# A minibinder interface with leucine-rich repeat-containing protein 74B

Target sequence: HSNNRIPPEGVIRLAVGLRANKTIKSLNVGRNPIQNAGCYGLLKSISDNKDSAVELLDLSDIFVNQDFEDLLESMRDTFPALVVKRGRKFAAFCRVKSDKTS

Starting binder sequence: SEYLFYKFLAQLLEKIMHVKNKDEMIRVVREKAAENFSHASPEEYRRIRERFRRLASEFFDILHN

Predicted structure:
């Protein structure tokens, strides 16, 4: 399931749905104007759903914080197939000298 | 406008990440609505505040499930 123009309100609705969804395998919201809270909400909903089929959560180019990373680490044993893409490209830009975030 | 509502909703959700209970969530919702929509009519302000409260409550429930 992939949505290209989800407003922040829609992200909340999606997170609520993910708590019980058993069929979505891939979710791409990286092109949407969501922030860390929305990303965390999505991940938390997957984390609380033992029957989740999600294998890819694509949050490319979105900065997430340490609370998000901690939650993801806690999910490793329960969701071993889950891949989460997130804003690691800023580190690559720093090596190429495109100043970002600091 | 709806654009501004979404912008401020995103900011509201970041604050909700750190509240401890529903009373605190309600206080943060009221504060955010007052900060950003103080120029709205009393009726519009109440509608916006309630919309924020509903969305914040759903988000809070996700965080504390």
């Amino acid at each position: 399931h992939s949505n290209n123009r989800i407003p922040p309100e829609g992200v909340i609705r999606l997170a609520v749905g993910l708590r019980a969804n058993k069929t979505i395998k891939s979710l791409n919201v990286g092109r949407n104007p969501i922030q860390n809270a929305g990303c965390y909400g999505l991940l938390k909903s997957i984390s609380d759903n033992k029957d989740s089929a999600v294998e890819l959560l694509d949050l490319s180019d979105i900065f997430v914080n340490q609370d998000f990373e901690d939650l993801l680490e806690s999910m490793r044993d329960t969701f071993p197939a889950l891949v989460v893409k997130r804003g690691r490209k800023f580190a690559a830009f720093c090596r190429v000298k495109s100043d970002k975030t600091s | 406008s709806e654009y501004l509502f979404y912008k401020f909703l995103a900011q509201l959700l970041e604050k909700i990440m750190h509240v401890k209970n529903k009373d605190e969530m309600i206080r943060v919702v009221r504060e955010k609505a007052a900060e950003n929509f103080s120029h709205a009519s009393p009726e519009e302000y109440r509608r916006i505040r309630e919309r924020f409260r509903r969305l914040a409550s759903e988000f809070f429930d996700i965080l504390h499930n």

The target was leucine-rich repeat-containing protein 74B from a percomorph fish, possibly a single domain of it. Its mostly helical site combined nonpolar residues, including Pro8, Ile12, Val16 and Ala37, with the charged Glu9, Arg13, Arg19 and Asp48. The 65-residue binder met this surface mainly through helices 1 and 3.

All structures and binding effects described here were predicted by computation, not measured in a laboratory. Each mutant was made from and compared with the best design so far, called the working design.

## Helix 1 along the target's Pro8, Ile12 and Ala37

The mutant combining Leu9Tyr, Leu13Met and Glu14Gln was expected, if tested, to come out behind the starting design. The binder's Glu14 had hydrogen-bonded to the target backbone at Asn36 and Ala37, whereas Gln14 only grazed Ala37. A carboxylate suits exposed backbone NH groups, so losing it may have outweighed the new hydrogen bond from Tyr9 to the target's Pro8 backbone and the added packing of Met13 on Ala37.

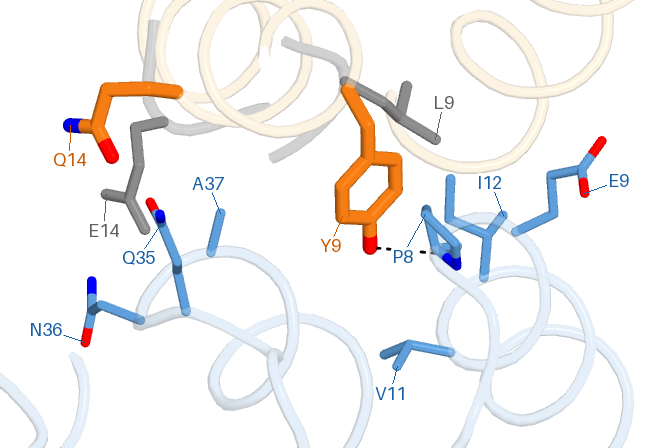
Leu9Tyr and Glu14Gln near the target's Pro8, Asn36 and Ala37, with old side chains gray, new ones orange and target residues blue. Dashes in these pictures mark polar contacts in a single prediction; some don't hold up in repeat predictions, and the text doesn't count them.

The Tyr6Asp mutant was predicted to bind far more avidly than the starting design and became the working design. Tyrosine had lain against the target's Pro7 and Pro8, while aspartate touched only Pro8. Elsewhere, the binder's Phe59 gained contact with the target's Ile12. Removing the bulky ring may have let the binder seat better.

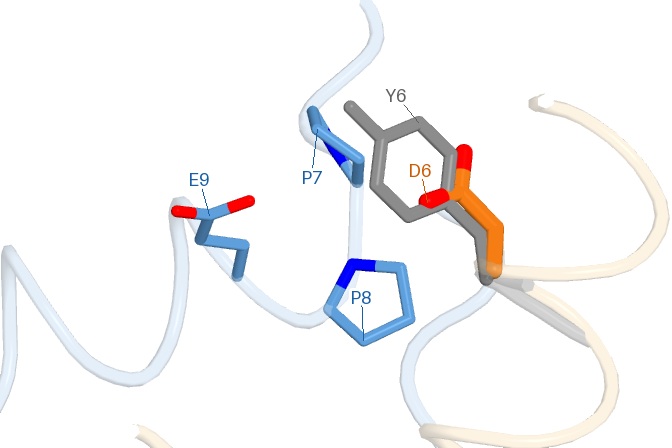
Tyr6Asp beside the target's Pro7, Pro8 and Glu9.

Asp6Ser, Leu13Ala and Asp61Ile together were flagged for a large predicted loss of affinity. Serine kept the contact with the target's Pro8, and position 61 remained peripheral. Alanine, however, lost leucine's packing on the target's Ile12, although the binder's Leu9 now reached that residue. Glu14 also lost its hydrogen bond to the target's Asn36 and its packing on Ala37. An underfilled space at position 13 was a plausible cause, though not isolated.

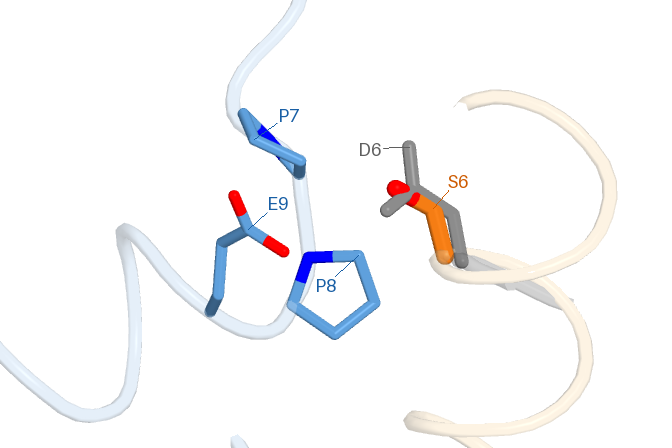
Asp6Ser beside the target's Pro7, Pro8 and Glu9.

## Helix 3 and the binder's C terminus

With Ile48Ala, Arg54Glu and Glu58Leu, the modelled complex strengthened, and all three mutations were carried forward. The salt bridge to the target's Arg13 passed from Glu58 to Glu54, a position previously without steady contact, while Leu58 packed against the target's Ile12 and Val16. This arrangement probably helped by covering nonpolar surface while preserving the charge pair. Binder position 48 stayed off the interface, Asn65 gained a hydrogen bond to the target's Asp48, and Phe59 lost contact with the target's Ile12.

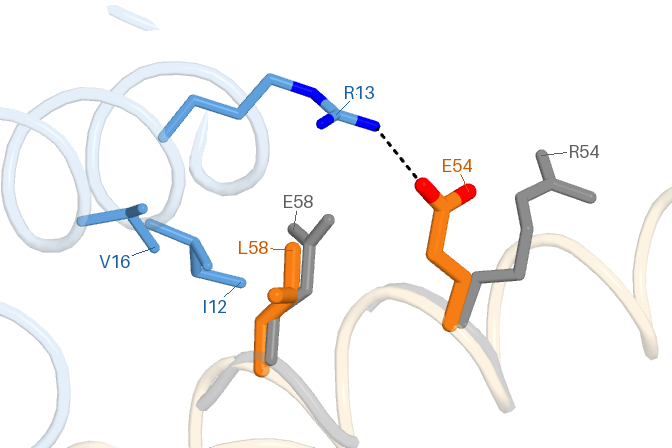
Glu58Leu and Arg54Glu opposite the target's Ile12, Arg13 and Val16.

In a test, the mutant carrying Leu13Ile, Met17Ile and Asn65Arg would be expected to finish level with the working design, which was retained. The isoleucines preserved the packing of position 13 on the target's Ile12 and of position 17 on its Ala37 and Tyr40, suggesting tolerance for similarly sized nonpolar side chains. Arg65 hydrogen-bonded to the target's Asp48 backbone but brought a like charge near its Arg19, effects that may have cancelled.

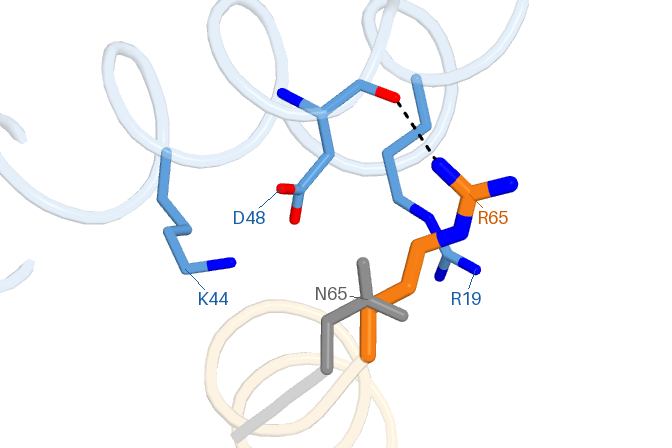
Asn65Arg among the target's Arg19, Lys44 and Asp48.

## Helix 1 near the target's Pro8 and Gln35

The Ala10Tyr mutant was predicted to bind about as well as the working design and was not kept. Alanine had scarcely reached the target's Pro8 and Pro33, whereas tyrosine rested on Pro8, Ile34 and Gln35. The added packing may have been offset elsewhere, since the binder's Leu9 lost contact with the target's Glu9, and Glu14 lost its hydrogen bond to the target's Asn36.

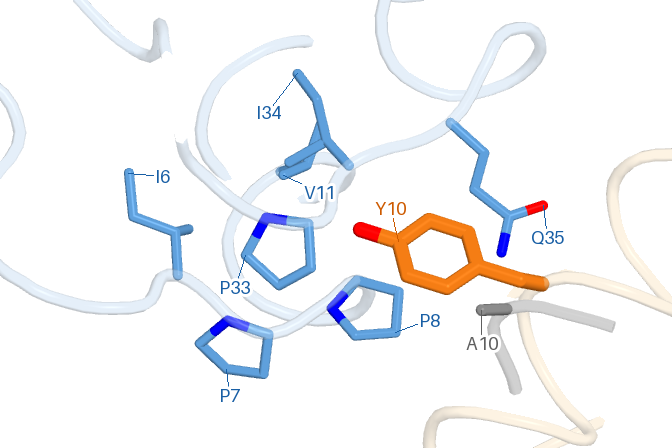
Ala10Tyr near the target's Pro8, Pro33, Ile34 and Gln35.

Ala10Arg, Leu13Met and Ser38Gly registered a predicted affinity gain and entered the working design. Arg10 packed against the target's Pro8 and Gln35, with a backbone hydrogen bond to the latter. Met13 kept leucine's contact with the target's Ile12 and extended to Gln35 and Ala37, while position 38 made no steady contact. The binder's Phe59 returned to Ile12, and Glu14 gave up its bond to the target's Asn36. Broader packing may have explained the gain, but this mutant did not separate the contributions.

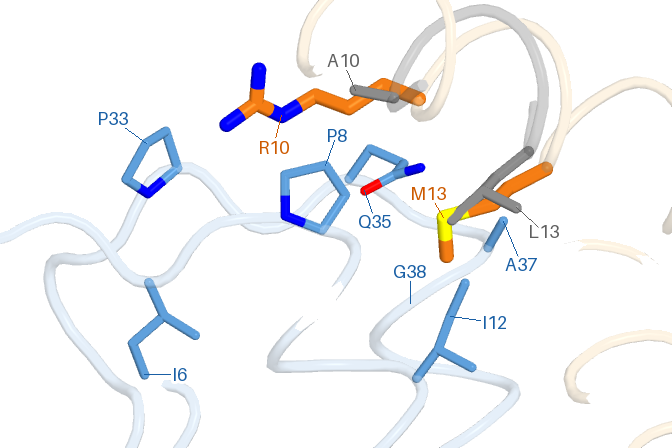
Leu13Met and Ala10Arg facing the target's Pro8, Ile12, Gln35 and Ala37.

After Arg10Ser, the computed complex held about as firmly as before, and arginine was retained. Serine lost the contacts with the target's Gln35 and only brushed Pro8 and Pro33, while the binder's Glu14 recovered its bond to the target's Asn36. Arginine's contacts therefore appeared dispensable.

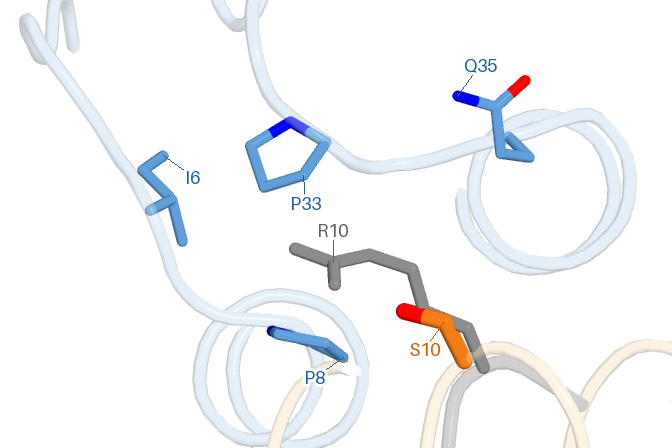
Arg10Ser near the target's Pro8, Pro33 and Gln35.

Asp6Ser alone was expected to come out level with the working design and was not adopted. Serine packed on the target's Pro8 as aspartate had, so position 6 apparently needed no negative charge. This also suggested that the earlier loss with Asp6Ser, Leu13Ala and Asp61Ile arose from the other two mutations.

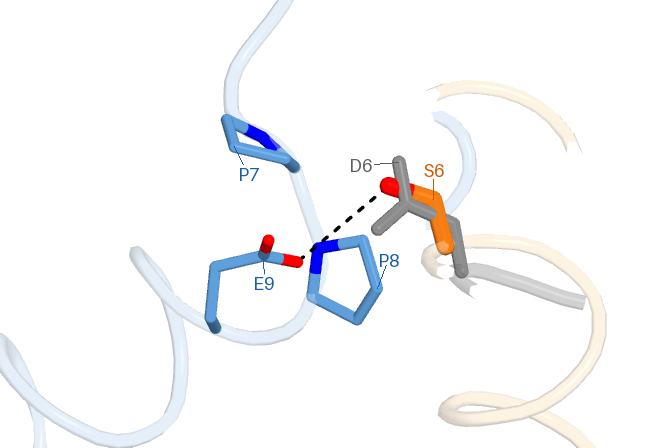
Asp6Ser next to the target's Pro7, Pro8 and Glu9.

## The combined face of helices 1 and 3

The mutant with Asp6Leu, Leu58Phe and Asn65Asp was predicted to bind less avidly than the working design. Leu6 touched the target's Pro7 as well as Pro8, and Phe58 kept the target's Val16 but lost Ile12. Asp65 exchanged contacts with the target's Asp48 for a salt bridge to Arg19, while the binder's Glu2 approached the like-charged target Glu9. Poorer packing and repulsion may have outweighed the new bridge.

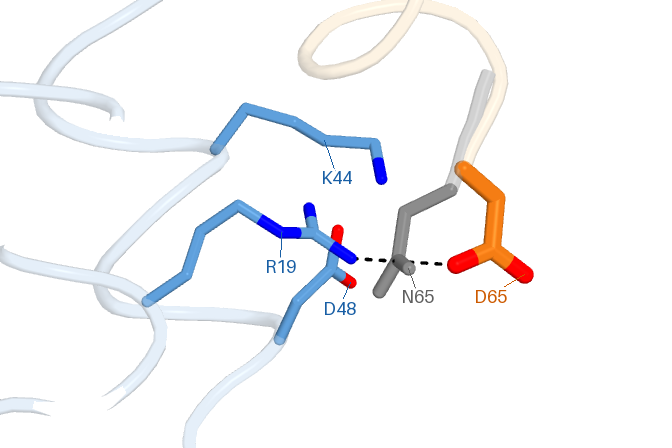
Asn65Asp among the target's Arg19, Lys44 and Asp48.

Met17Val, Arg51Tyr and Ile62Thr were marked by a predicted drop in affinity. The shorter Val17 no longer reached the target's Tyr40, and Tyr51 replaced a salt bridge to the target's Glu9 with a hydrogen bond and packing. Thr62 kept the target's Ala15 and engaged Arg19, but left Val16, Gly41 and Lys44. The bridge from the binder's Glu54 to the target's Arg13 also disappeared. Lost nonpolar coverage and lost charge pairs could both have contributed.

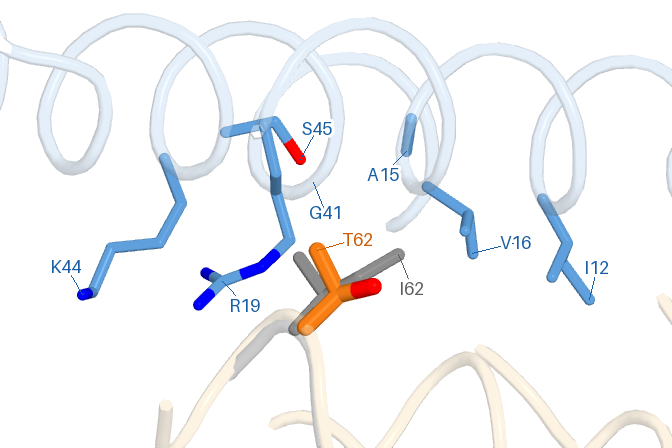
Ile62Thr surrounded by the target's Ala15, Val16, Arg19, Gly41 and Lys44.

Owing to Leu9Val, Met13Phe and Met17Phe, the modelled complex weakened sharply. The original side chains had covered the target's Pro8, Glu9, Ile12, Gln35, Ala37 and Tyr40, but the mutant could not be placed reliably. Rigid rings may have fitted poorly where flexible methionines had lain, although there were no dependable contacts to confirm this.

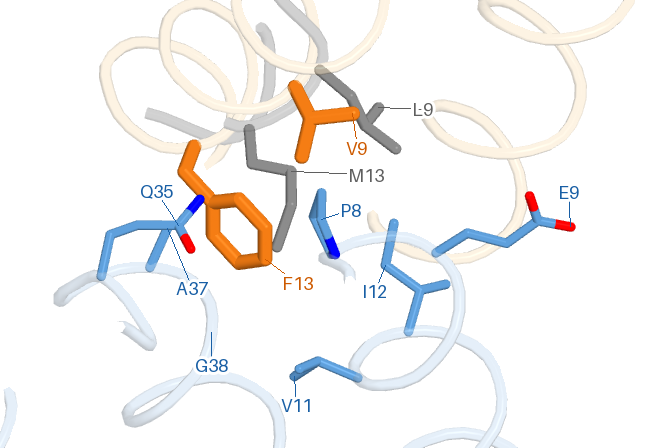
Met13Phe and Leu9Val overlaid on the working design's pose, near the target's Pro8, Ile12 and Ala37.

A mutant bearing Arg10Ala, Pro42Gly and Arg53Leu was expected to match the working design if tested, and was set aside. Ala10 lost the target's Gln35 and only skimmed Pro8, while positions 42 and 53 had no stable target contact before or after. With Arg10 again dispensable, Leu13Met became the likelier source of the earlier gain, though it was never separated from Ser38Gly.

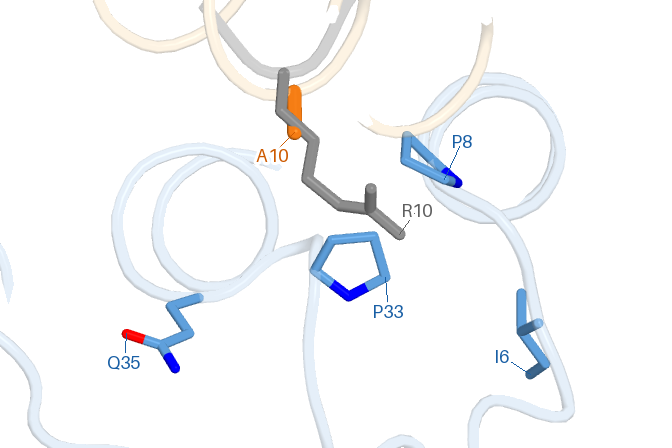
Arg10Ala near the target's Pro8, Pro33 and Gln35.

The mutant combining Arg51Tyr, Leu55Ala and Phe59Ala was predicted to bind far less avidly than the working design. Arg51 had paired with the target's Glu9, Leu55 had packed on that same residue, and Phe59 had bridged the target's Ile12 and Ala37. No trustworthy binding geometry emerged, plausibly because a charge pair and two large nonpolar side chains were removed together.

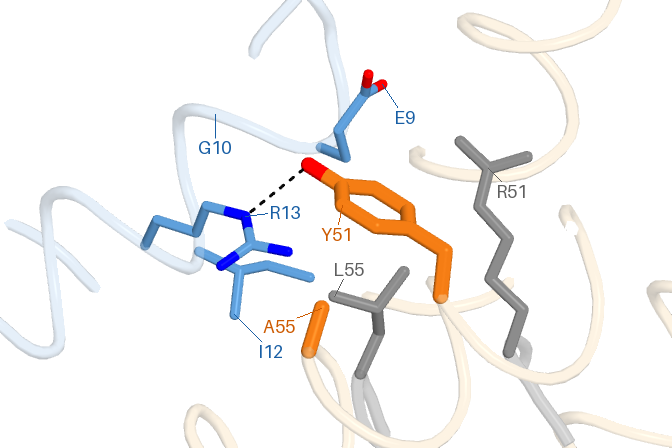
Arg51Tyr and Leu55Ala opposite the target's Glu9, Ile12 and Arg13.

Asp6Glu registered as roughly neutral for predicted affinity and was not kept. The longer side chain reached the target's Pro7 as well as Pro8, but both it and the binder's Glu2 lay near the negatively charged target Glu9. Touching Pro7 thus seemed tolerable, consistent with bulk having been the drawback of the original tyrosine.

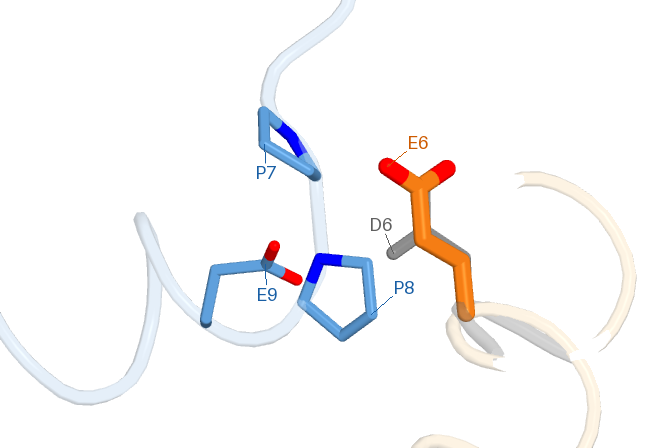
Asp6Glu beside the target's Pro7, Pro8 and Glu9.

With Glu14Asn, Met17Trp and Leu55Tyr, the computed complex became much weaker, and the binder's placement was uncertain. Glu14 had hydrogen-bonded to the target's Ala37 backbone, Met17 had rested on its Ala37 and Tyr40, and Leu55 on its Glu9. Asparagine may have been too short and the aromatic residues too large, but these explanations could not be distinguished.

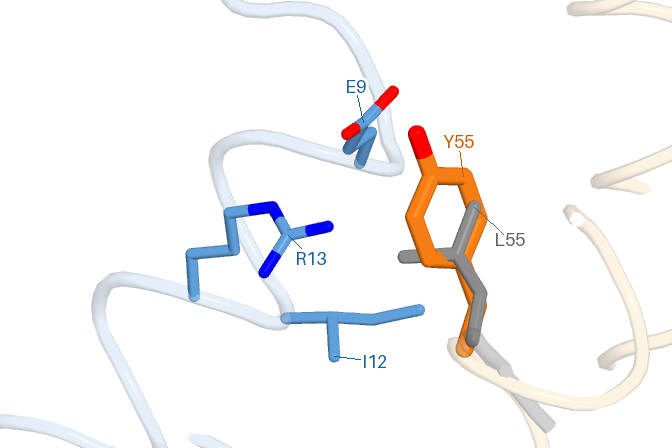
Leu55Tyr overlaid on the working design's pose, near the target's Glu9, Ile12 and Arg13.

## The whole interface

The best design carried Tyr6Asp, Ala10Arg, Leu13Met, Ser38Gly, Ile48Ala, Arg54Glu and Glu58Leu. It was predicted to bind far better than the starting design, with a confidently modelled interface.

Final binder sequence: SEYLFDKFLRQLMEKIMHVKNKDEMIRVVREKAAENFGHASPEEYRRARERFRELASLFFDILHN

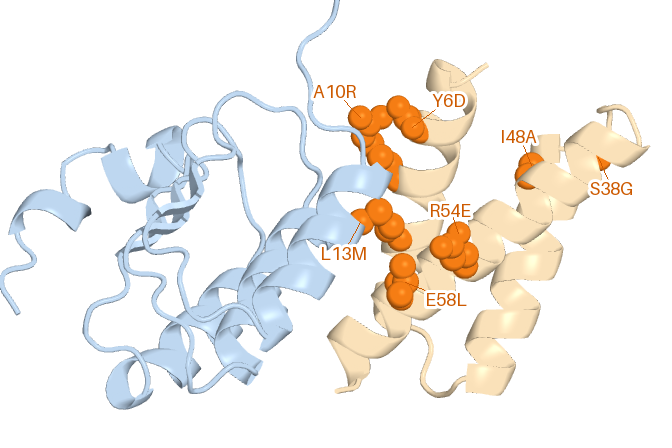
The final complex, with the target pale blue, the binder pale orange and side chains that differ from the start as orange spheres.

The predictions favored a well-filled nonpolar face, with the binder's Leu9, Met13, Met17, Leu55, Leu58, Phe59, Ile62 and Leu63 covering the target from Pro8, Ile12 and Val16 across to Ala37 and Tyr40. Around that face, they favored a cation at position 51 for the target's Glu9, an anion at 54 for its Arg13, and glutamate at 14 for its Ala37 backbone. Position 6 did best with a polar, nonaromatic residue such as aspartate, serine or glutamate, while position 10 accepted small and large side chains alike.

The clearest feature to avoid was tyrosine at position 6. The predictions also disfavored mutants that put alanine at 13, 55 or 59, valine at 17 or threonine at 62, placed aromatic rings at 9, 13, 17, 55 or 58, or removed the charge at 14 or 51. Those mutations all came in combinations, so they argued for preserving the fit of the whole face more firmly than for a rule at any one position.